A binder at this site has to cover nonpolar side chains while also satisfying the acids, amines and amides that lie among them. The site, formed by helices and a short loop, belongs to an HTH-type transcriptional regulator Rgg C-terminal domain-containing protein from Streptococcus, and the binder is a nanobody. All structures and outcomes here are computed, not measured.

Target sequence: MNTKTISLLYRAVINKTRHFLKTDMGTHRVIPLYLFNLELLLKNNLLDSAQFFIDDLENLLTRQGYYFEKNYLLFLKGIYLIKTNQVELGKKECSKAMRICKEYNDSDTIEKLSKTFKSDFVI

Starting nanobody: EVQLVESGGGLVQPGRSLTLSCAASGFTVRFTYMGWYRQAPGKQRELVAAIIFSSTEYADSVKGRFTISRDNAKNSIYLQMNSLRPEDTALYYCAAQIDKLSNELYWGQGTQVTVSS

Co-folded model of the target and the binder:
Amino acid sequence: MNTKTISLLYRAVINKTRHFLKTDMGTHRVIPLYLFNLELLLKNNLLDSAQFFIDDLENLLTRQGYYFEKNYLLFLKGIYLIKTNQVELGKKECSKAMRICKEYNDSDTIEKLSKTFKSDFVI
Amino acid sequence: EVQLVESGGGLVQPGRSLTLSCAASGFTVRFTYMGWYRQAPGKQRELVAAIIFSSTEYADSVKGRFTISRDNAKNSIYLQMNSLRPEDTALYYCAAQIDKLSNELYWGQGTQVTVSS
Repeated sequence: MNTKTISLLYRAVINKTRHFLKTDMGTHRVIPLYLFNLELLLKNNLLDSAQFFIDDLENLLTRQGYYFEKNYLLFLKGIYLIKTNQVELGKKECSKAMRICKEYNDSDTIEKLSKTFKSDFVI
Repeated sequence: EVQLVESGGGLVQPGRSLTLSCAASGFTVRFTYMGWYRQAPGKQRELVAAIIFSSTEYADSVKGRFTISRDNAKNSIYLQMNSLRPEDTALYYCAAQIDKLSNELYWGQGTQVTVSS
């Protein structure tokens, strides 16, 4: 899959969701969708599209009350960094996210992320 | 054409502050792993601080004194250096990872920081 195709996929998702970002309710609905797309892009090594979702998510998640989503993004950003040759920083980000999941007793998220990305990161 | 232009270096007394700037062109800083490195005479070049998205990394020797930041609108990164010490004297380089598939960095020409009485 080439870089131009990846960029077009990002633009399509943004165009479909831009209108929802005008309200708090719309934004609340879009954040899980962006996290889901980011996870799939990383799983499939579509890194150019992933970088756009990381940046957009970080901007959207400056708001209060998104503690789970911020931590989920922290892990996914860590995977991006590992895959883009910033391995030690990426490992630090992933490890921090997993420690926070353990502190919250979120075993479902730990199991899901560990299974999805076991070839990239081992707890 | 990729360019990194550092500025803001100078001679300052111990305990004072400086802000270094690195203006980038030919790529966007928005998505790019970038950092500040320094090289003192007779020493190896060492990482000072790095930034990608909201993630930052600091050398232990500068934690709590130096702050890296990014301004996407100006396509620039900065290094705020507080509580400067004589051992911070070095040539400071801006660096960027241009190719995500490589750990190789593109380097600026450097700006001198001298901390001396």

Residues are numbered sequentially along each chain, without an antibody scheme. Each candidate is made from the running best, initially the starting nanobody, and compared with it. A change is carried forward only where stated.

The first candidate has leucine in place of Lys100 in CDR3. The lysine hydrogen-bonds to target Gln51, lies against Tyr80 and Thr84, and bonds to Asn85 through its backbone. Given this change, the model expects diminished binding. Leucine keeps only the Thr84 contact, and new contacts from binder Tyr33 and Asn103 apparently cannot offset the lost hydrogen bonds.

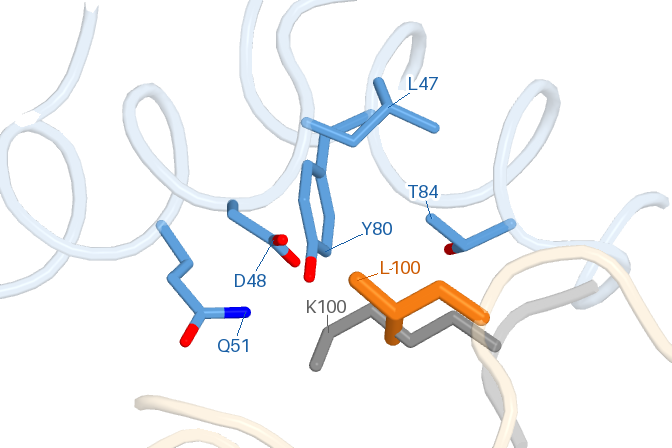
Leucine (orange) in place of Lys100 (gray), with target Gln51, Tyr80 and Thr84 in blue. These views use one predicted model apiece and draw its polar contacts as dashes; the text goes by what most predictions agree on, which may be fewer bonds.

In CDR2, Ser55 hydrogen-bonds to target Lys77 and Glu93. When glutamate is introduced in its place, the predicted complex is much weaker. No reliable pose emerges, possibly because the longer, negative side chain crowds the site and repels Glu93.

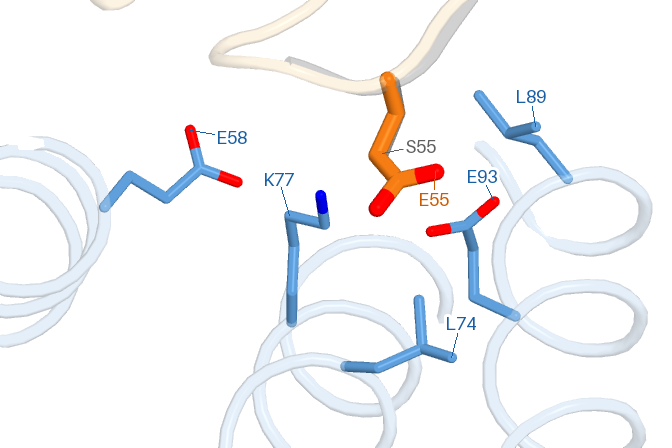
Glutamate in place of Ser55, overlaid on the earlier pose, with target Lys77 and Glu93.

Gln97 in CDR3 hydrogen-bonds to target Gln86 and the backbone of Thr84. As modelled, arginine in place of Gln97 is a large loss for binding. The nanobody's placement becomes uncertain. Arginine is longer and cannot accept hydrogen bonds, so it probably cannot reproduce the amide's pairing.

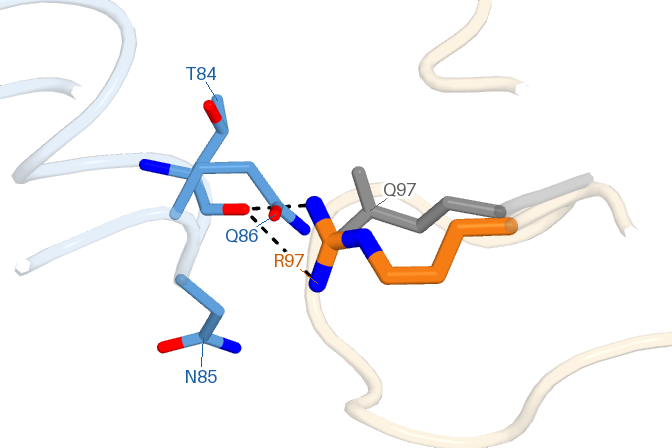
Arginine in place of Gln97, with target Thr84, Asn85 and Gln86.

The next candidate has threonine in place of Ser55, the partner of target Lys77 and Glu93. Given this change, binding is expected to improve. Threonine preserves those hydrogen bonds and also meets target Leu89, suggesting that its methyl group adds useful nonpolar contact. This candidate becomes the running best.

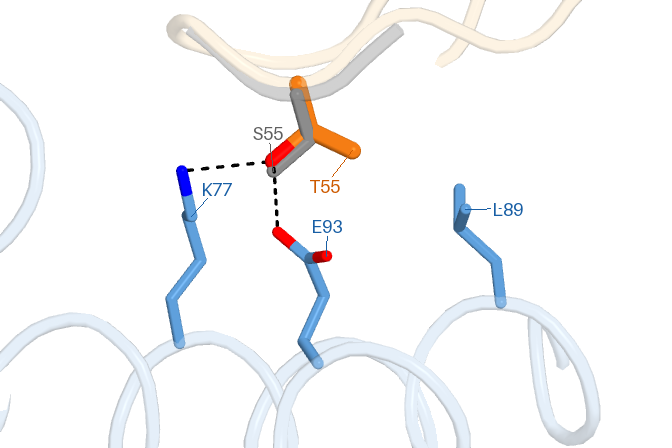
Threonine in place of Ser55, with target Lys77, Leu89 and Glu93.

Ile52 in CDR2 rests against target Leu81. When phenylalanine takes its place, the modelled complex is weaker. The ring reaches target Lys77 and Tyr80 as well as Leu81, but binder Phe53 gives up Gln51, Lys77 and Tyr80 while gaining Glu58. The new ring seems to displace its neighbour.

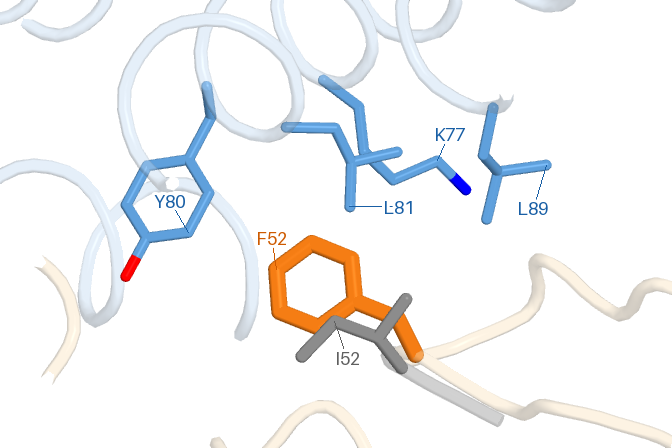
Phenylalanine in place of Ile52, with target Lys77, Tyr80 and Leu81.

Tyrosine in place of Ile52 alters the same contact with target Leu81. By prediction, it is a large loss for binding, and no dependable pose is found. Ring bulk is again a likely cause, perhaps compounded by burying a hydroxyl.

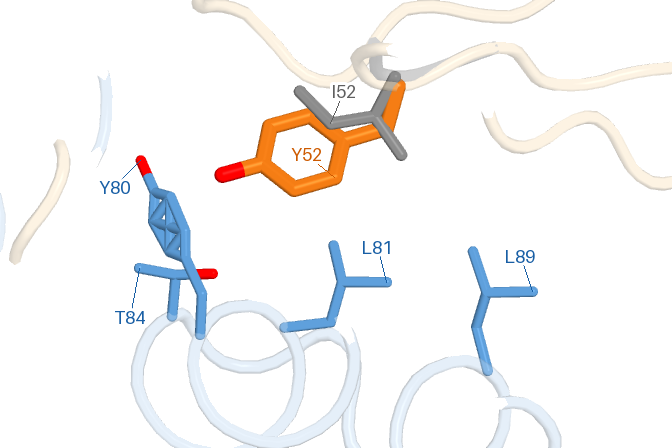
Tyrosine in place of Ile52, overlaid on the earlier pose, with target Tyr80 and Leu81.

Another candidate has proline in place of Lys100, which now contacts target Gln51 and Thr84 and, through its backbone, Asn85. Given proline, the model expects greatly diminished binding and settles on no clear arrangement. Proline lacks lysine's reach and backbone NH, and may distort CDR3.

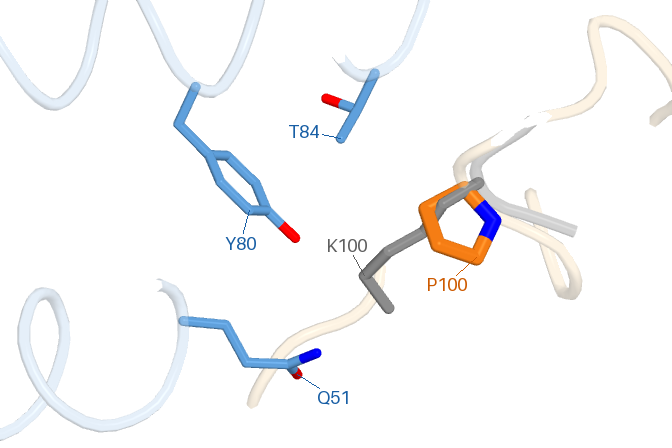
Proline in place of Lys100, with target Gln51, Tyr80 and Thr84.

Ser102 in CDR3 only grazes target Asn85. When leucine is introduced in its place, the predicted complex is far weaker and its geometry uncertain. Serine's marginal contact does not explain so large an effect.

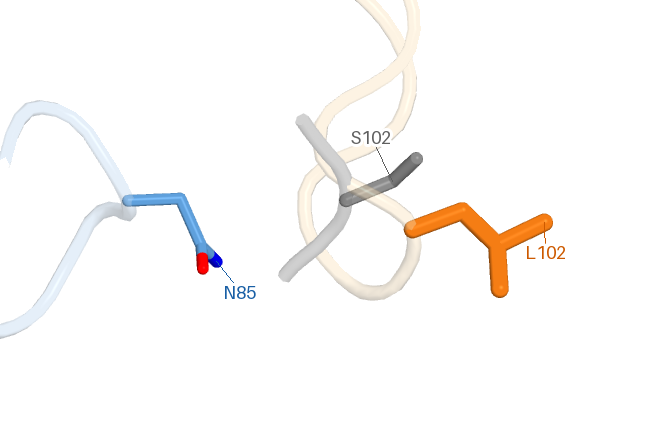
Leucine in place of Ser102, overlaid on the earlier pose, with target Asn85.

Phe31 in CDR1 lies across target Gln51, Phe52 and Asp55. In the model's view, proline in place of Phe31 is a loss for binding. Proline retains only Gln51, and is probably too small to cover the patch that the aromatic ring spans.

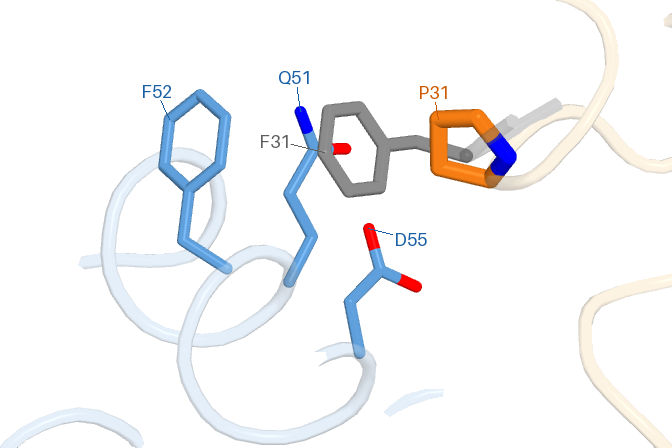
Proline in place of Phe31, with target Gln51, Phe52 and Asp55.

Phe53 in CDR2 sits among target Gln51, Ile54, Asp55, Lys77 and Tyr80. Given histidine in its place, expected binding is sharply diminished. The nanobody adopts a different pose, with the histidine merely brushing target His28, Gly65 and Glu69. A smaller, more polar ring presumably fails to anchor it at the original site.

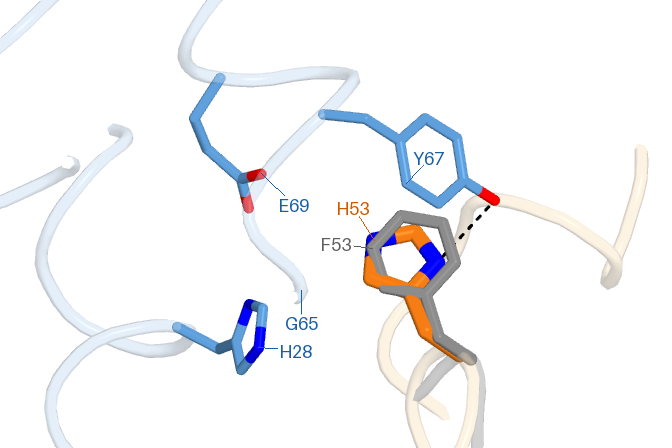
Histidine in place of Phe53, with the old binder overlaid on the new pose near target His28, Gly65 and Glu69.

Glu57 in CDR2 makes only glancing contact with target Leu89. When glutamine is introduced in its place, the predicted complex is tighter. Glutamine settles against Leu89, plausibly because a neutral amide is easier than a carboxylate to hold beside a nonpolar side chain. The change joins Thr55 in the running best.

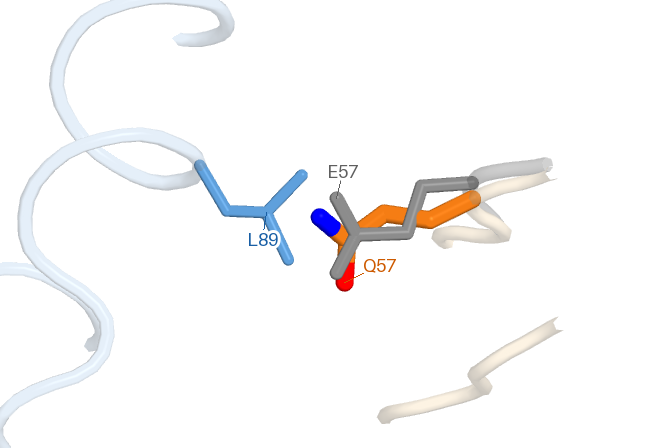
Glutamine in place of Glu57, with target Leu89.

The following candidate has tyrosine in place of that Gln57, which leans on target Leu89. As computed, the change is a large loss for binding. Tyrosine scarcely reaches Leu89 and may be too bulky to fit against it, though this alone hardly explains the size of the loss.

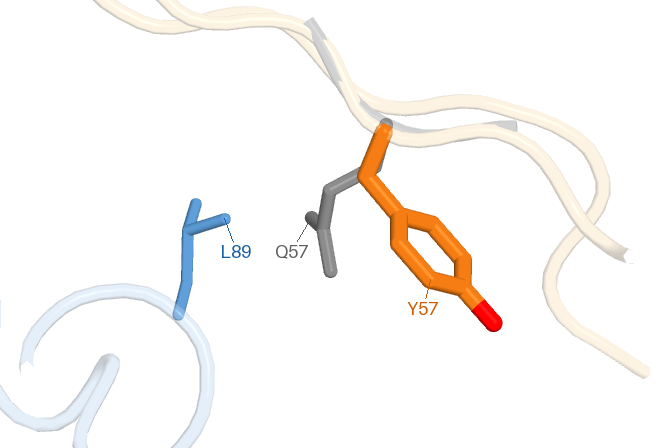
Tyrosine in place of Gln57, with target Leu89.

In the running best, Lys100 forms a salt bridge with target Asp48 alongside its contacts with Gln51, Thr84 and Asn85. Given histidine in its place, the model expects much poorer binding. The Thr84 contact and backbone bond to Asn85 survive, but the links to Asp48 and Gln51 disappear. As with leucine and proline, the missing long, charged side chain probably matters.

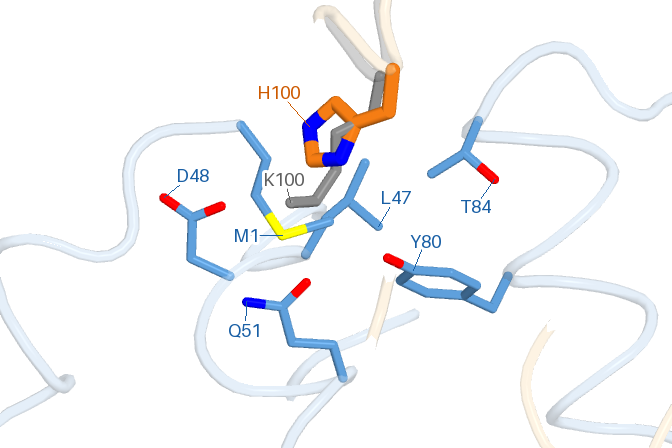
Histidine in place of Lys100, with target Asp48, Gln51 and Thr84.

Binder Thr55 hydrogen-bonds to target Lys77 and Glu93 and touches Leu89. When histidine takes its place, the computed complex is far weaker, with no well-defined pose. Together with the glutamate result, this suggests that the position suits a small, hydroxyl-bearing side chain.

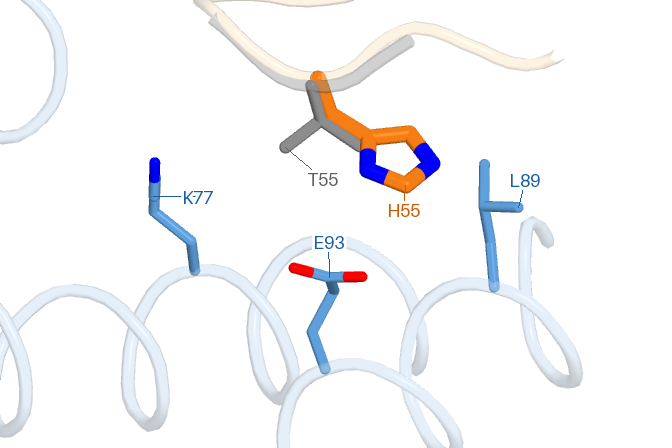
Histidine in place of Thr55, with target Lys77, Leu89 and Glu93.

Tyr33 in CDR1 lies against target Gln86. By prediction, aspartate in place of Tyr33 is a major loss for binding. The nanobody cannot be placed reliably, perhaps because a short, charged group replaces a broad contact surface.

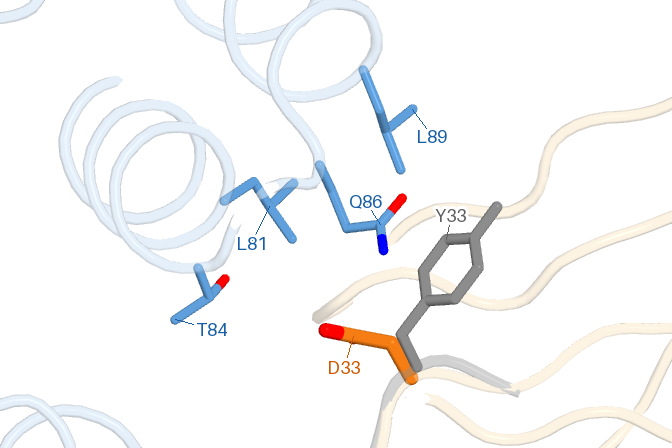
Aspartate in place of Tyr33, overlaid on the earlier pose, with target Gln86 and Leu89.

Leu101 in CDR3 hydrogen-bonds through its backbone to target Asn85. Given arginine in its place, the model expects improved binding. The backbone bond persists, while binder Tyr33 gains contact with target Leu89 and binder Lys100 gains a hydrogen bond to target Tyr80. Arginine adds no contact itself, so the benefit may be indirect. It is carried forward with Thr55 and Gln57.

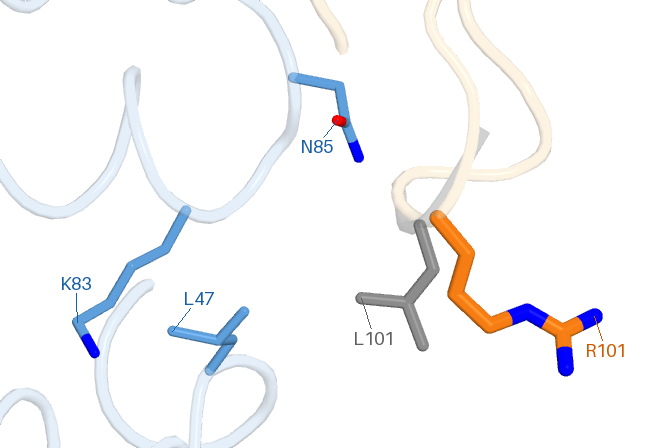
Arginine in place of Leu101, with target Leu47, Lys83 and Asn85.

Binder Tyr33 now spans target Gln86 and Leu89. When histidine is introduced in its place, the predicted complex is much weaker. Histidine keeps Gln86 but loses Leu89, which, with the aspartate result, suggests a need for a large aromatic ring.

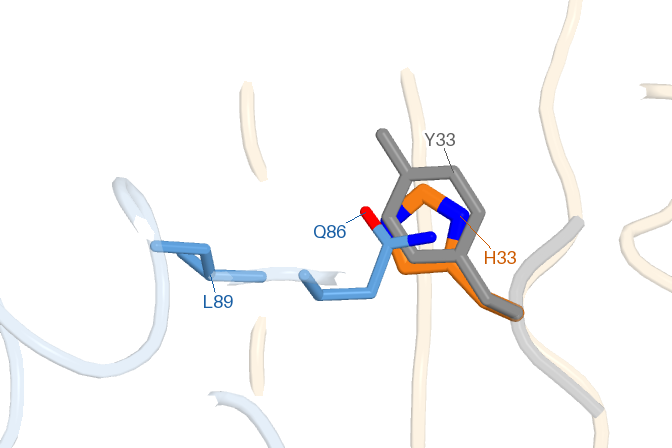
Histidine in place of Tyr33, with target Gln86 and Leu89.

Aspartate in place of Phe53 changes the residue enclosed by target Gln51, Ile54, Asp55, Lys77 and Tyr80. As modelled, this is a large loss for binding, and no trustworthy pose remains. Like histidine, aspartate probably forfeits nonpolar packing, and its charge may also be repelled by target Asp55 and Glu58.

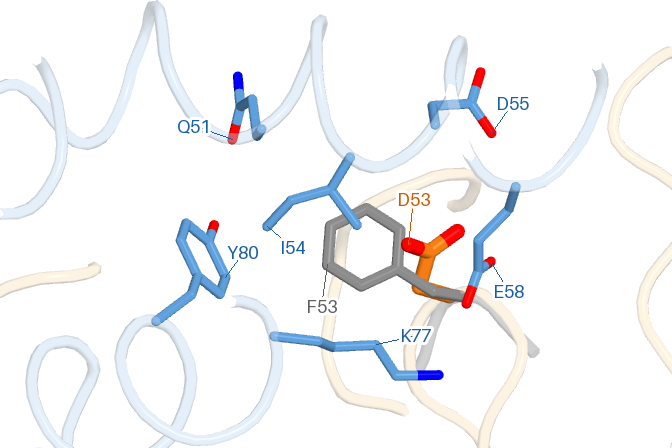
Aspartate in place of Phe53, overlaid on the earlier pose, with target Ile54, Asp55, Glu58 and Tyr80.

The best design overall has threonine in place of Ser55, glutamine in place of Glu57 and arginine in place of Leu101. Its predicted binding is far better than that of the starting nanobody, and its interface is modelled with confidence.

Final nanobody: EVQLVESGGGLVQPGRSLTLSCAASGFTVRFTYMGWYRQAPGKQRELVAAIIFSTTQYADSVKGRFTISRDNAKNSIYLQMNSLRPEDTALYYCAAQIDKRSNELYWGQGTQVTVSS

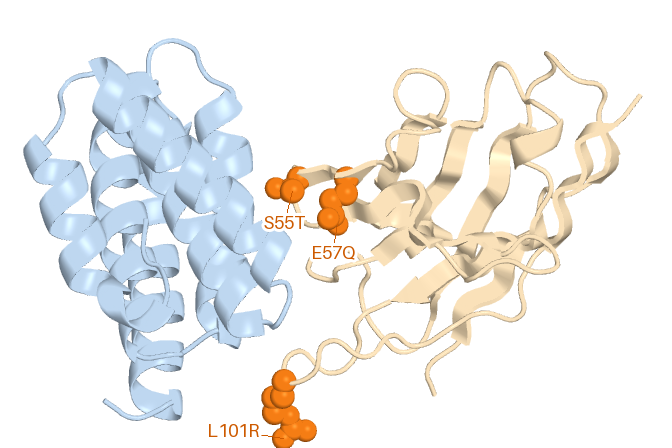
The whole final complex, with the target pale blue, the binder pale orange and the side chains that differ from the start as orange spheres.

The predictions favor a binder with a nonpolar core: Phe53 set among the target's helical residues, Ile52 against target Leu81, and large aromatic rings at binder positions 31 and 33. Beside target Leu89, they favor threonine at position 55, whose hydroxyl pairs with Lys77 and Glu93, and neutral glutamine at 57. In CDR3 they favor an amide at 97, lysine's long, charged side chain at 100, and arginine at 101 and serine at 102 over leucine at either. Binder Arg30 forms a salt bridge with target Asp55, and binder Ser54 hydrogen-bonds to target Glu58 and Lys77, although no candidate varies either position.

The same predictions argue against aromatic rings at binder positions 52, 55 and 57, acids at 33, 53, 55 and 57, histidine at 33, 53 or 100, and proline at 31 or 100. The changes they reward keep the aromatic core and its surrounding hydrogen bonds while adding contact nearby, particularly with target Leu89.